Researcher: The target is a DUF4377 domain-containing protein from Myroides, possibly just one domain of it: MKNYLITTSVFVAMLASCSTSDDNNTITTKEMNVEVQPYVVMMSPGPFSGTQEIPHLVLIEEKTNKKHYTPGIEGFDYKEGTKYKLRVKFTLDKSIMDSGGTYKLIKIIK

The starting minibinder is: QSESERERRRRSIFNAILRAIRAYRIARKTGNIEEAIRIILELIREHPEYADFFLNILRALLQ

Predicted structure:
Amino acid sequence: MKNYLITTSVFVAMLASCSTSDDNNTITTKEMNVEVQPYVVMMSPGPFSGTQEIPHLVLIEEKTNKKHYTPGIEGFDYKEGTKYKLRVKFTLDKSIMDSGGTYKLIKIIK
Amino acid sequence: QSESERERRRRSIFNAILRAIRAYRIARKTGNIEEAIRIILELIREHPEYADFFLNILRALLQ
């Protein structure tokens, strides 16, 4: 019922014998507020460079003004022409060399 | 009405691209590329306009 129960952590710990080569040691995450621009930029995705250009969302990180480019944000239904403010979780799985990480919607701020 | 269909189609391509990338990540993590190949071939059929992108993902999987 409560959104922050450690019960899941305890069960994950009980499965730790299977997890010595698991994802938890190779995954880094960062939460950030971003402004998603109302336009897309056609780009070749970095790990698949030399390929056909695909549309990328343009995210401006609020604290740093740094630009991020991504083909999409999981759980977020982007509509071209609308500017959004979101809180997102960026996840990089270091065991996957060519993926470049993923963005997942935490909440829509505005 | 056609503008709504263009927007739905554009959202569909964002979802297709995310699905392809996710399939690639899972295949690299697990070593089981067969499901990723099936998914990417389906995406090529559904979105032939981005077939070159999807084929490049397949090429990366087979390395």
């Amino acid at each position: 019922m409560k959104n922050y129960l450690i019960t899941t952590s305890v069960f994950v710990a009980m499965l730790a014998s299977c997890s010595t080569s698991d994802d938890n040691n190779t995954i880094t995450t960062k939460e950030m507020n971003v402004e998603v621009q109302p336009y897309v930029v056609m780009m070749s995705p970095g790990p698949f460079s030399g390929t056909q250009e695909i549309p990328h969302l343009v995210l401006i990180e609020e604290k740093t003004n740094k630009k991020h480019y991504t083909p999409g944000i999981e759980g977020f239904d982007y509509k071209e022409g609308t500017k959004y403010k979101l809180r997102v979780k960026f996840t990089l799985d270091k065991s996957i060399m060519d993926s470049g990480g993923t963005y997942k919607l935490i909440k829509i701020i505005k | 009405q056609s503008e709504s269909e263009r927007e739905r189609r554009r959202r569909s391509i964002f979802n297709a691209i995310l699905r392809a990338i996710r399939a690639y990540r899972i295949a690299r993590k697990t070593g089981n590329i067969e499901e990723a190949i099936r998914i990417i071939l389906e995406l090529i059929r559904e979105h032939p306009e981005y077939a070159d992108f999807f084929l490049n993902i397949l090429r990366a999987l087979l390395q």

Where does it sit?

Modeller: Its first helix lies across the target's Val40, Ile54, Pro55, Leu57, Pro71, Gly72 and Tyr78, with Lys79 and Glu80 near one end and Asp93 and Ile96 near the other. Its third helix and the preceding loop meet a target stretch that includes Pro45, Phe48 and Gln52. All structures and outcomes here are computed, not measured. Each variant is compared with the best design so far, the incumbent.

Researcher: Is the R10M variant expected to keep, gain or lose binding?

Modeller: It is predicted to gain a great deal, and becomes the incumbent. The binder's Arg10, in the first helix, forms a salt bridge with the target's Glu80, which Met10 only grazes. However, the binder's Arg6 takes over that bridge, and its Ile17 gains contact with the target's Pro55. Plausibly the charge pairing survives while position 10 acquires a side chain better suited to the nonpolar surface nearby.

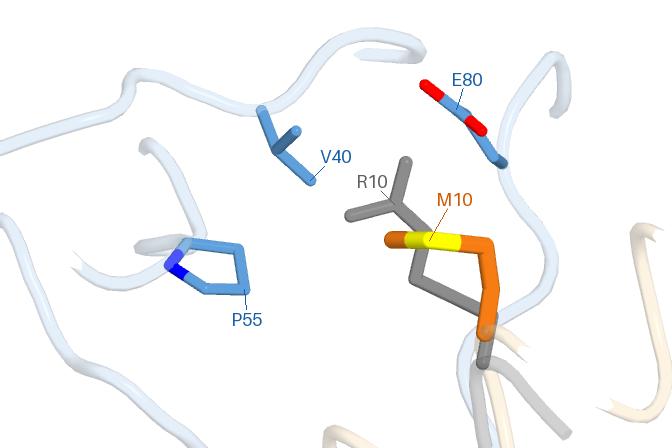
R10M beside the target's Val40, Pro55 and Glu80, with the old side chain gray, the new one orange and target residues blue. These views use one predicted model apiece and draw its polar contacts as dashes; the text counts only contacts that most of the models share.

Researcher: How would L18Q change engagement with the target?

Modeller: It weakens predicted engagement, so Leu18 stays. This first-helix leucine rests against the target's Gly72 and Glu74. Glutamine keeps only Gly72, and the binder's Tyr50 loses its packing against the target's Gln52. Glycine leaves backbone exposed, and a compact nonpolar group may cover it better than an amide that needs hydrogen-bond partners.

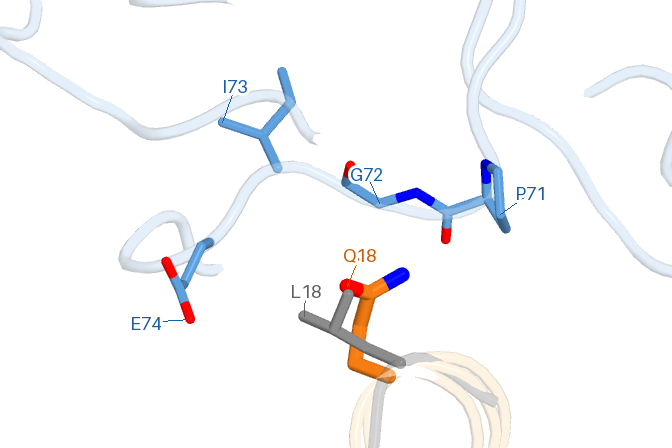
L18Q near the target's Pro71, Gly72, Ile73 and Glu74.

Researcher: Tighter or looser binding after L18W?

Modeller: Much looser, by prediction, and the mutation is dropped. Tryptophan reaches the same Gly72 and Glu74 as leucine, but contacts shift along the third helix. The binder's Phe53 loses packing with the target's Gln52, and its Asn56 leaves the target's Thr51 for Phe48. The bulky ring may alter how the whole binder sits.

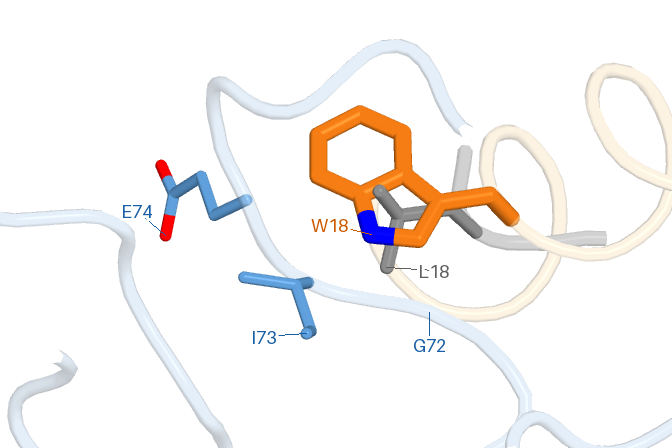
L18W with the target's Gly72, Ile73 and Glu74.

Researcher: Describe the binding consequence of R11M.

Modeller: Decline, as modelled, so Arg11 is retained. In the incumbent, this first-helix arginine forms a salt bridge with the target's Asp77. Methionine still touches the aspartate but cannot pair with its charge, which probably explains the loss. Unlike at position 10, no replacement bridge appears.

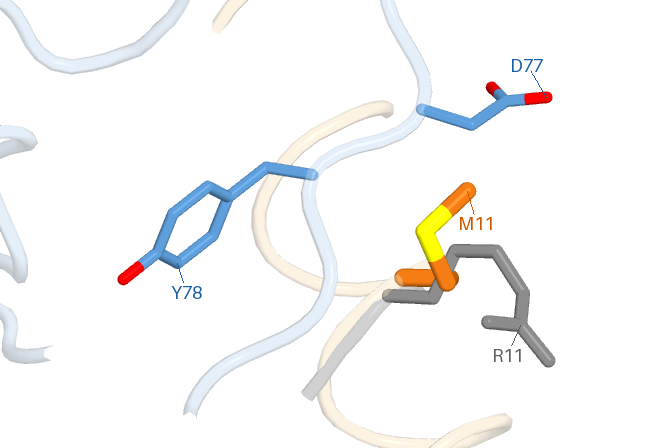
R11M next to the target's Asp77 and Tyr78.

Researcher: Will F14L let the binder engage the target more strongly?

Modeller: Yes, more strongly in the prediction, and it joins R10M in the incumbent. The binder's Phe14 reaches from the first helix to the target's Val40, Pro55, Leu57 and Tyr78, while leucine touches only Pro55 and Tyr78. Packing also drops between the binder's Phe53 and the target's Gln52, and the binder's Asn56 and the target's Thr51. These losses do not explain the gain, though a smaller side chain might let the helix settle more comfortably.

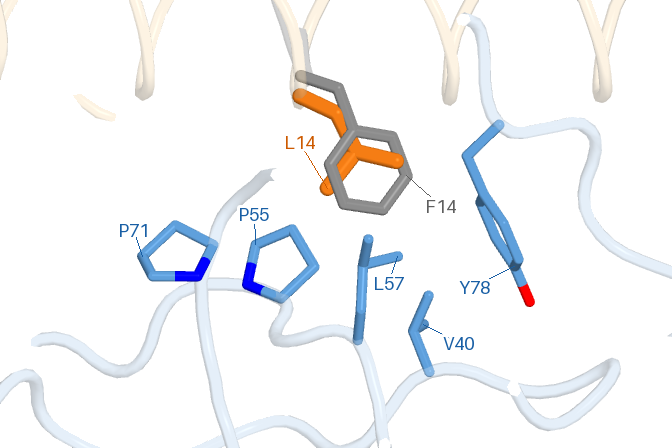
F14L among the target's Val40, Pro55, Leu57, Pro71 and Tyr78.

Researcher: Is L14W likely to keep, gain or lose binding?

Modeller: It is likely to lose heavily in computed binding, and Leu14 remains. Leucine fits against the target's Pro55 and Tyr78, whereas with tryptophan the binder has no reliable placement, so there are no new contacts to interpret. A site that accepts phenylalanine and prefers leucine may lack room for a double ring.

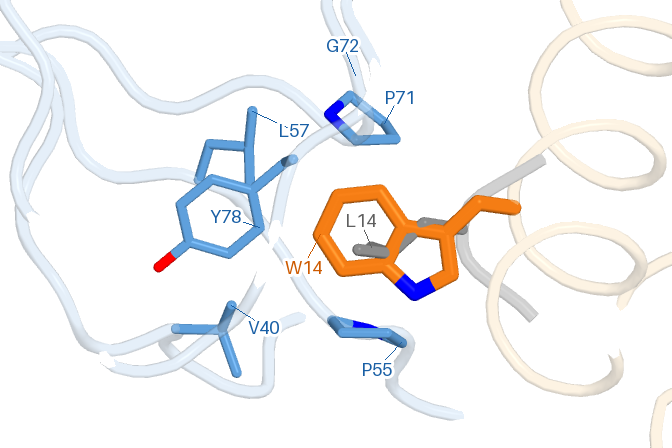
L14W with the target's Val40, Pro55, Leu57, Pro71 and Tyr78.

Researcher: What would I17Y do to engagement?

Modeller: It is predicted to weaken it sharply, and is not carried forward. The binder's Ile17, midway along the first helix, nestles against the target's Ile54, Pro55 and Pro71. Tyrosine gives up Pro55, as does the binder's Tyr50, and the binder's Arg11 loses packing with the target's Asp77. The binder's Leu14 gains Pro71, while its Ile21 moves from there to the target's Phe48. This rearrangement suggests the ring is too large for the centre of the interface.

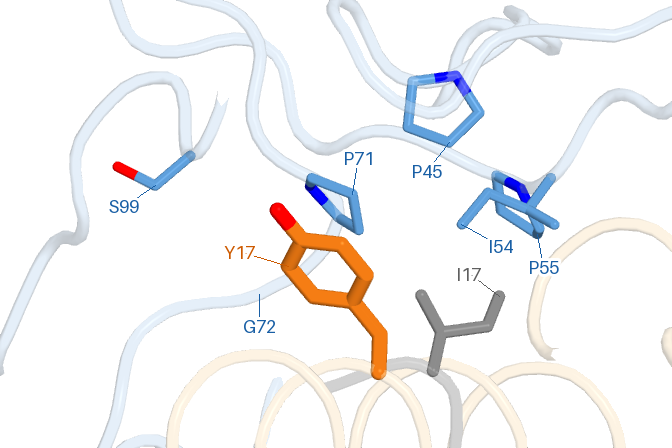
I17Y with the target's Ile54, Pro55, Pro71 and neighbouring residues.

Researcher: Does F53Y make binding tighter or looser?

Modeller: Tighter, as computed, so the incumbent now carries R10M+F14L+F53Y. At this third-helix position, both rings lie against the target's Pro45, Phe48 and Ile54, and both residues make a backbone hydrogen bond to its Gln52. Elsewhere, the binder's Arg28 gains contact with the target's Ile96. Tyrosine preserves the aromatic fit, but its hydroxyl has no evident partner, so the local contacts leave the gain unexplained.

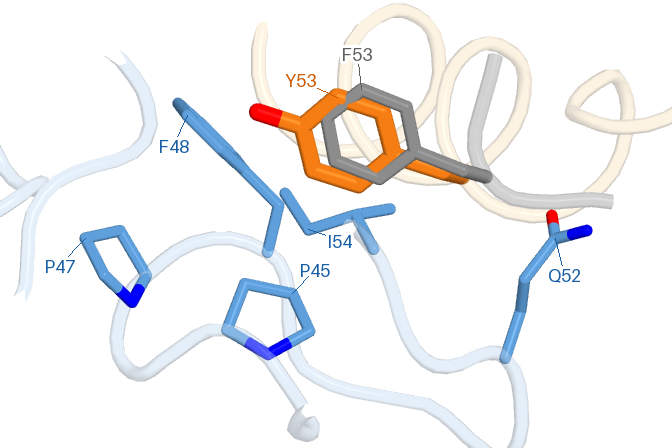
F53Y beside the target's Pro45, Pro47, Phe48, Gln52 and Ile54.

Researcher: What is the binding consequence of R22K?

Modeller: None is predicted to speak of, and the incumbent stands. The binder's Arg22, in the first helix, only brushes the target's Glu74, and lysine makes no lasting contact. The charge is conserved, and there seems little interaction to lose.

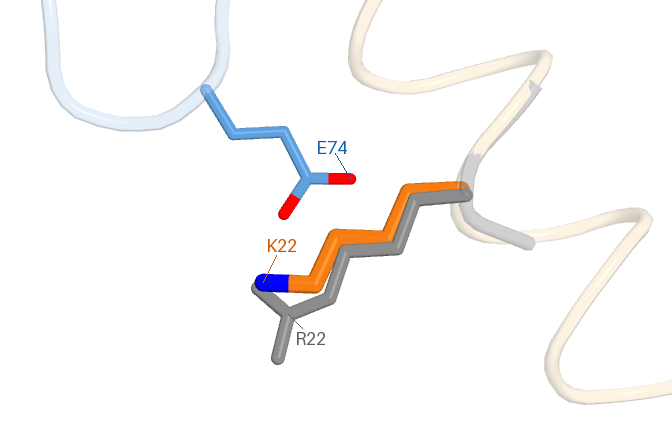
R22K near the target's Glu74.

Researcher: Will E7Q make the binder engage more strongly?

Modeller: No, about as strongly in the model, so Glu7 stays. Early in the first helix, it skims the target's Lys79 and Glu80, and glutamine skims only Glu80. Removing a charge probably matters little when it sits loosely between a positive and a negative neighbour.

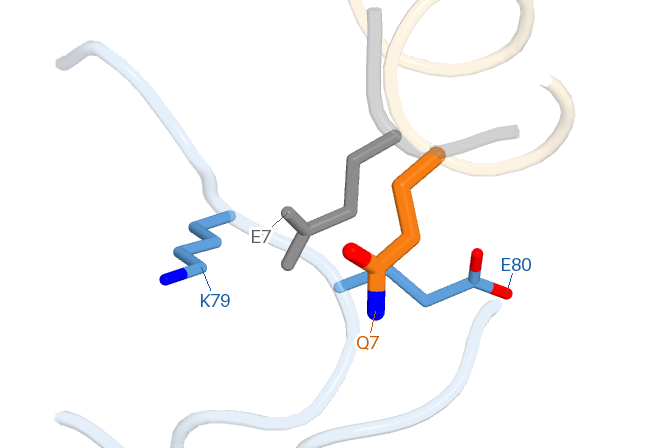
E7Q near the target's Lys79 and Glu80.

Researcher: With F14L and F53Y now present, should L18W keep, gain or lose binding?

Modeller: It is expected to lose binding, and Leu18 is kept. Tryptophan retains leucine's contacts with the target's Gly72 and Glu74 and adds Thr102, yet the extra reach does not pay. Losing in both backgrounds suggests that the ring itself fits this spot poorly.

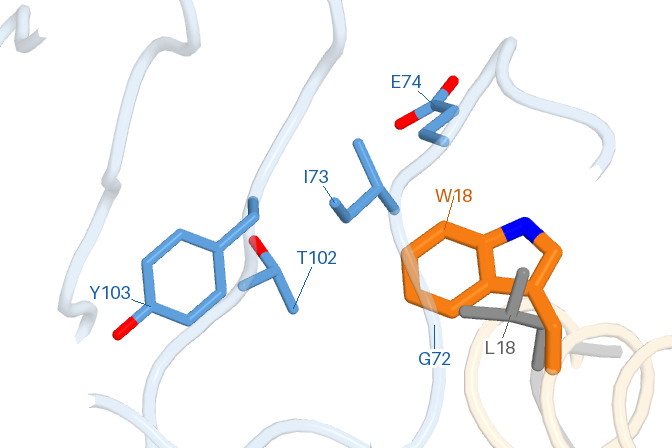
L18W with the target's Gly72, Ile73, Glu74, Thr102 and Tyr103.

Researcher: How would L14A affect engagement?

Modeller: It greatly weakens modelled engagement and is discarded. The incumbent's Leu14 presses against the target's Pro55, but with alanine no dependable bound arrangement emerges. A methyl group probably leaves too much space unfilled. Together with phenylalanine and tryptophan, this points to a preference for intermediate size.

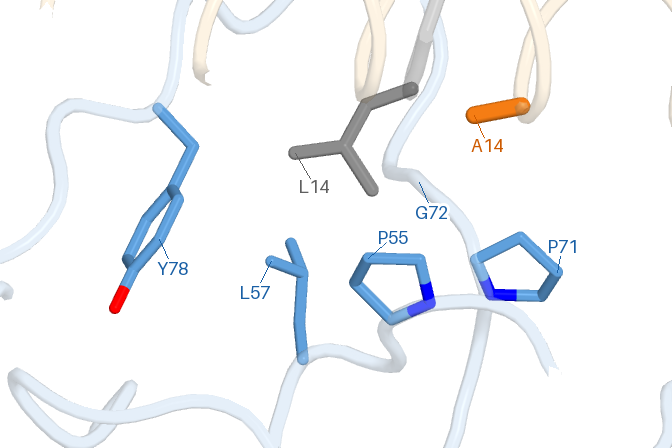
L14A with the target's Pro55, Leu57, Pro71, Gly72 and Tyr78.

Researcher: Tighter or looser with A51L?

Modeller: Neither, really, according to the prediction, so Ala51 stays. At the start of the binder's third helix, alanine and leucine alike make only glancing contact with the target's Gln52. The added nonpolar bulk apparently finds nothing to bury itself against.

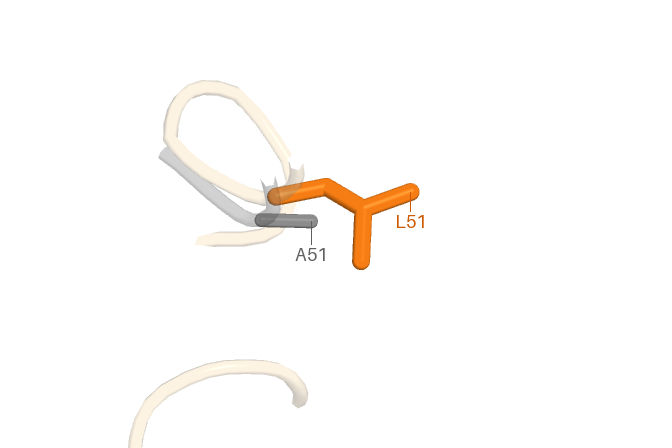
A51L, with no target residue close enough to be drawn.

Researcher: Give me a verdict on the effect of N56S on binding.

Modeller: Negligible, as computed, and Asn56 is retained. From the third helix, asparagine hydrogen-bonds to the backbone of the target's Phe48 and Ser49 and leans on Phe48. Serine keeps both interactions with Phe48 but loses Ser49. A small polar side chain seems sufficient, and the Ser49 bond dispensable.

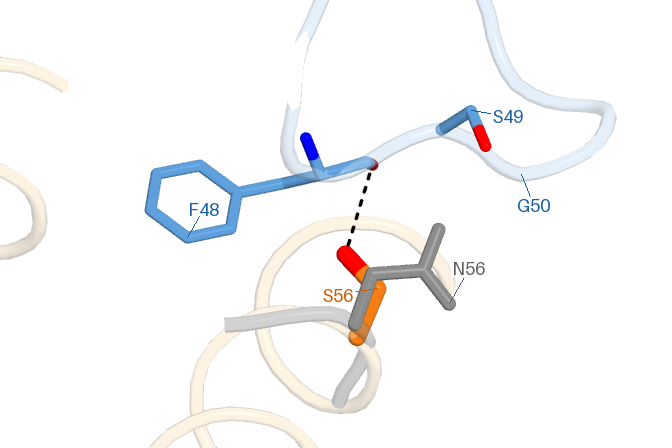
N56S beside the target's Phe48, Ser49 and Gly50.

Researcher: Will R25I give stronger engagement?

Modeller: No, predicted engagement is about the same, and the incumbent is unchanged. The binder's Arg25, late in the first helix, lies against the target's Thr102. Isoleucine only grazes the target's Ile96, Ser99 and Thr102. Neither the charge nor that packing appears essential.

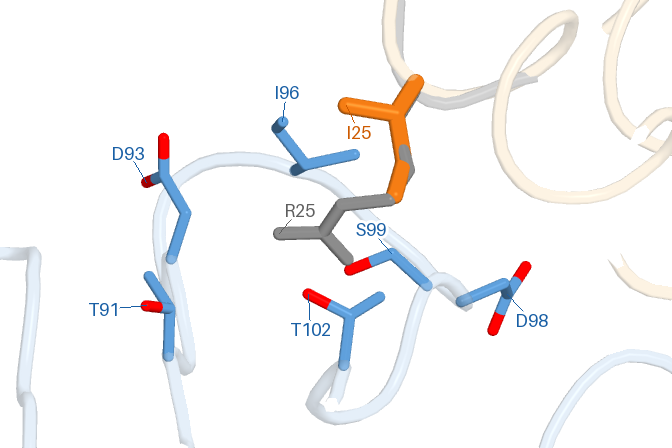
R25I near the target's Asp93, Ile96, Ser99 and Thr102.

Researcher: Is Y53E expected to keep, gain or lose binding?

Modeller: It is predicted to lose a great deal, so Tyr53 stays. Tyrosine covers the target's Pro45, Phe48 and Ile54 and makes the backbone hydrogen bond to its Gln52. With glutamate, the binder cannot be placed with any confidence. The likely cause is replacing an aromatic ring with a charge against nonpolar surface.

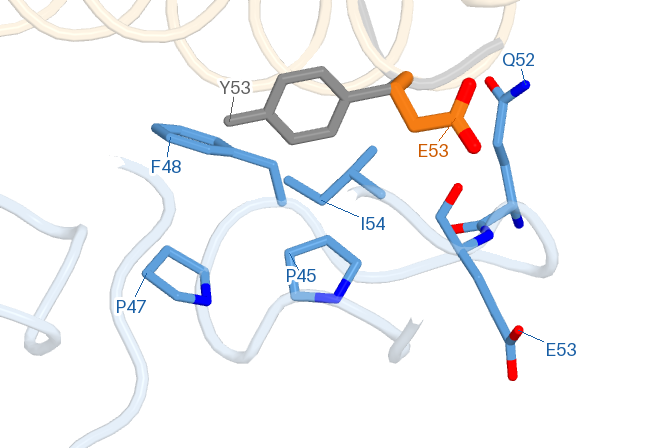
Y53E laid onto the earlier design's pose, with the target's Pro45, Pro47, Phe48, Gln52, Glu53 and Ile54.

Researcher: Which design is best overall?

Modeller: R10M+F14L+F53Y, which has a confidently modelled interface and far better predicted binding than the start. Its Met10 rests against the target's Val40 and Pro55. Its sequence is: QSESERERRMRSILNAILRAIRAYRIARKTGNIEEAIRIILELIREHPEYADYFLNILRALLQ

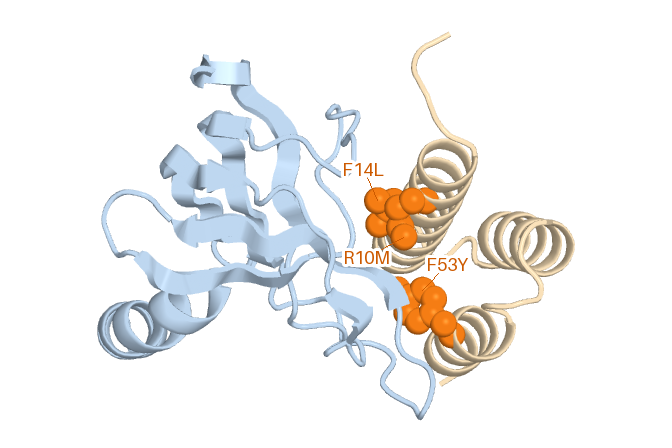
The whole final complex, with the target pale blue, the binder pale orange and the side chains that differ from the start as orange spheres.

Researcher: What does this target want from a binder?

Modeller: The predictions favor moderately sized nonpolar side chains along the first helix: Met10, Leu14 and Ile17 around the target's Pro55, and Leu18 over its Gly72. On the third helix, they favor an aromatic residue at 53, tyrosine over phenylalanine, against the target's Pro45, Phe48 and Ile54. The binder's Tyr24, Ile57 and Ala60 also meet Phe48, though their importance is untested.

Positive charge is favored where it pairs directly, as the binder's Arg11 does with the target's Asp77 and, by inference, Arg6 with Glu80. Binder positions 7, 22, 25, 51 and 56 tolerate the substitutions tried. The predictions argue against tryptophan at 14 or 18, tyrosine at 17, alanine at 14, glutamine at 18, glutamate at 53 and removing the charge at 11. At this site they favor a side chain that fits over one that simply touches more.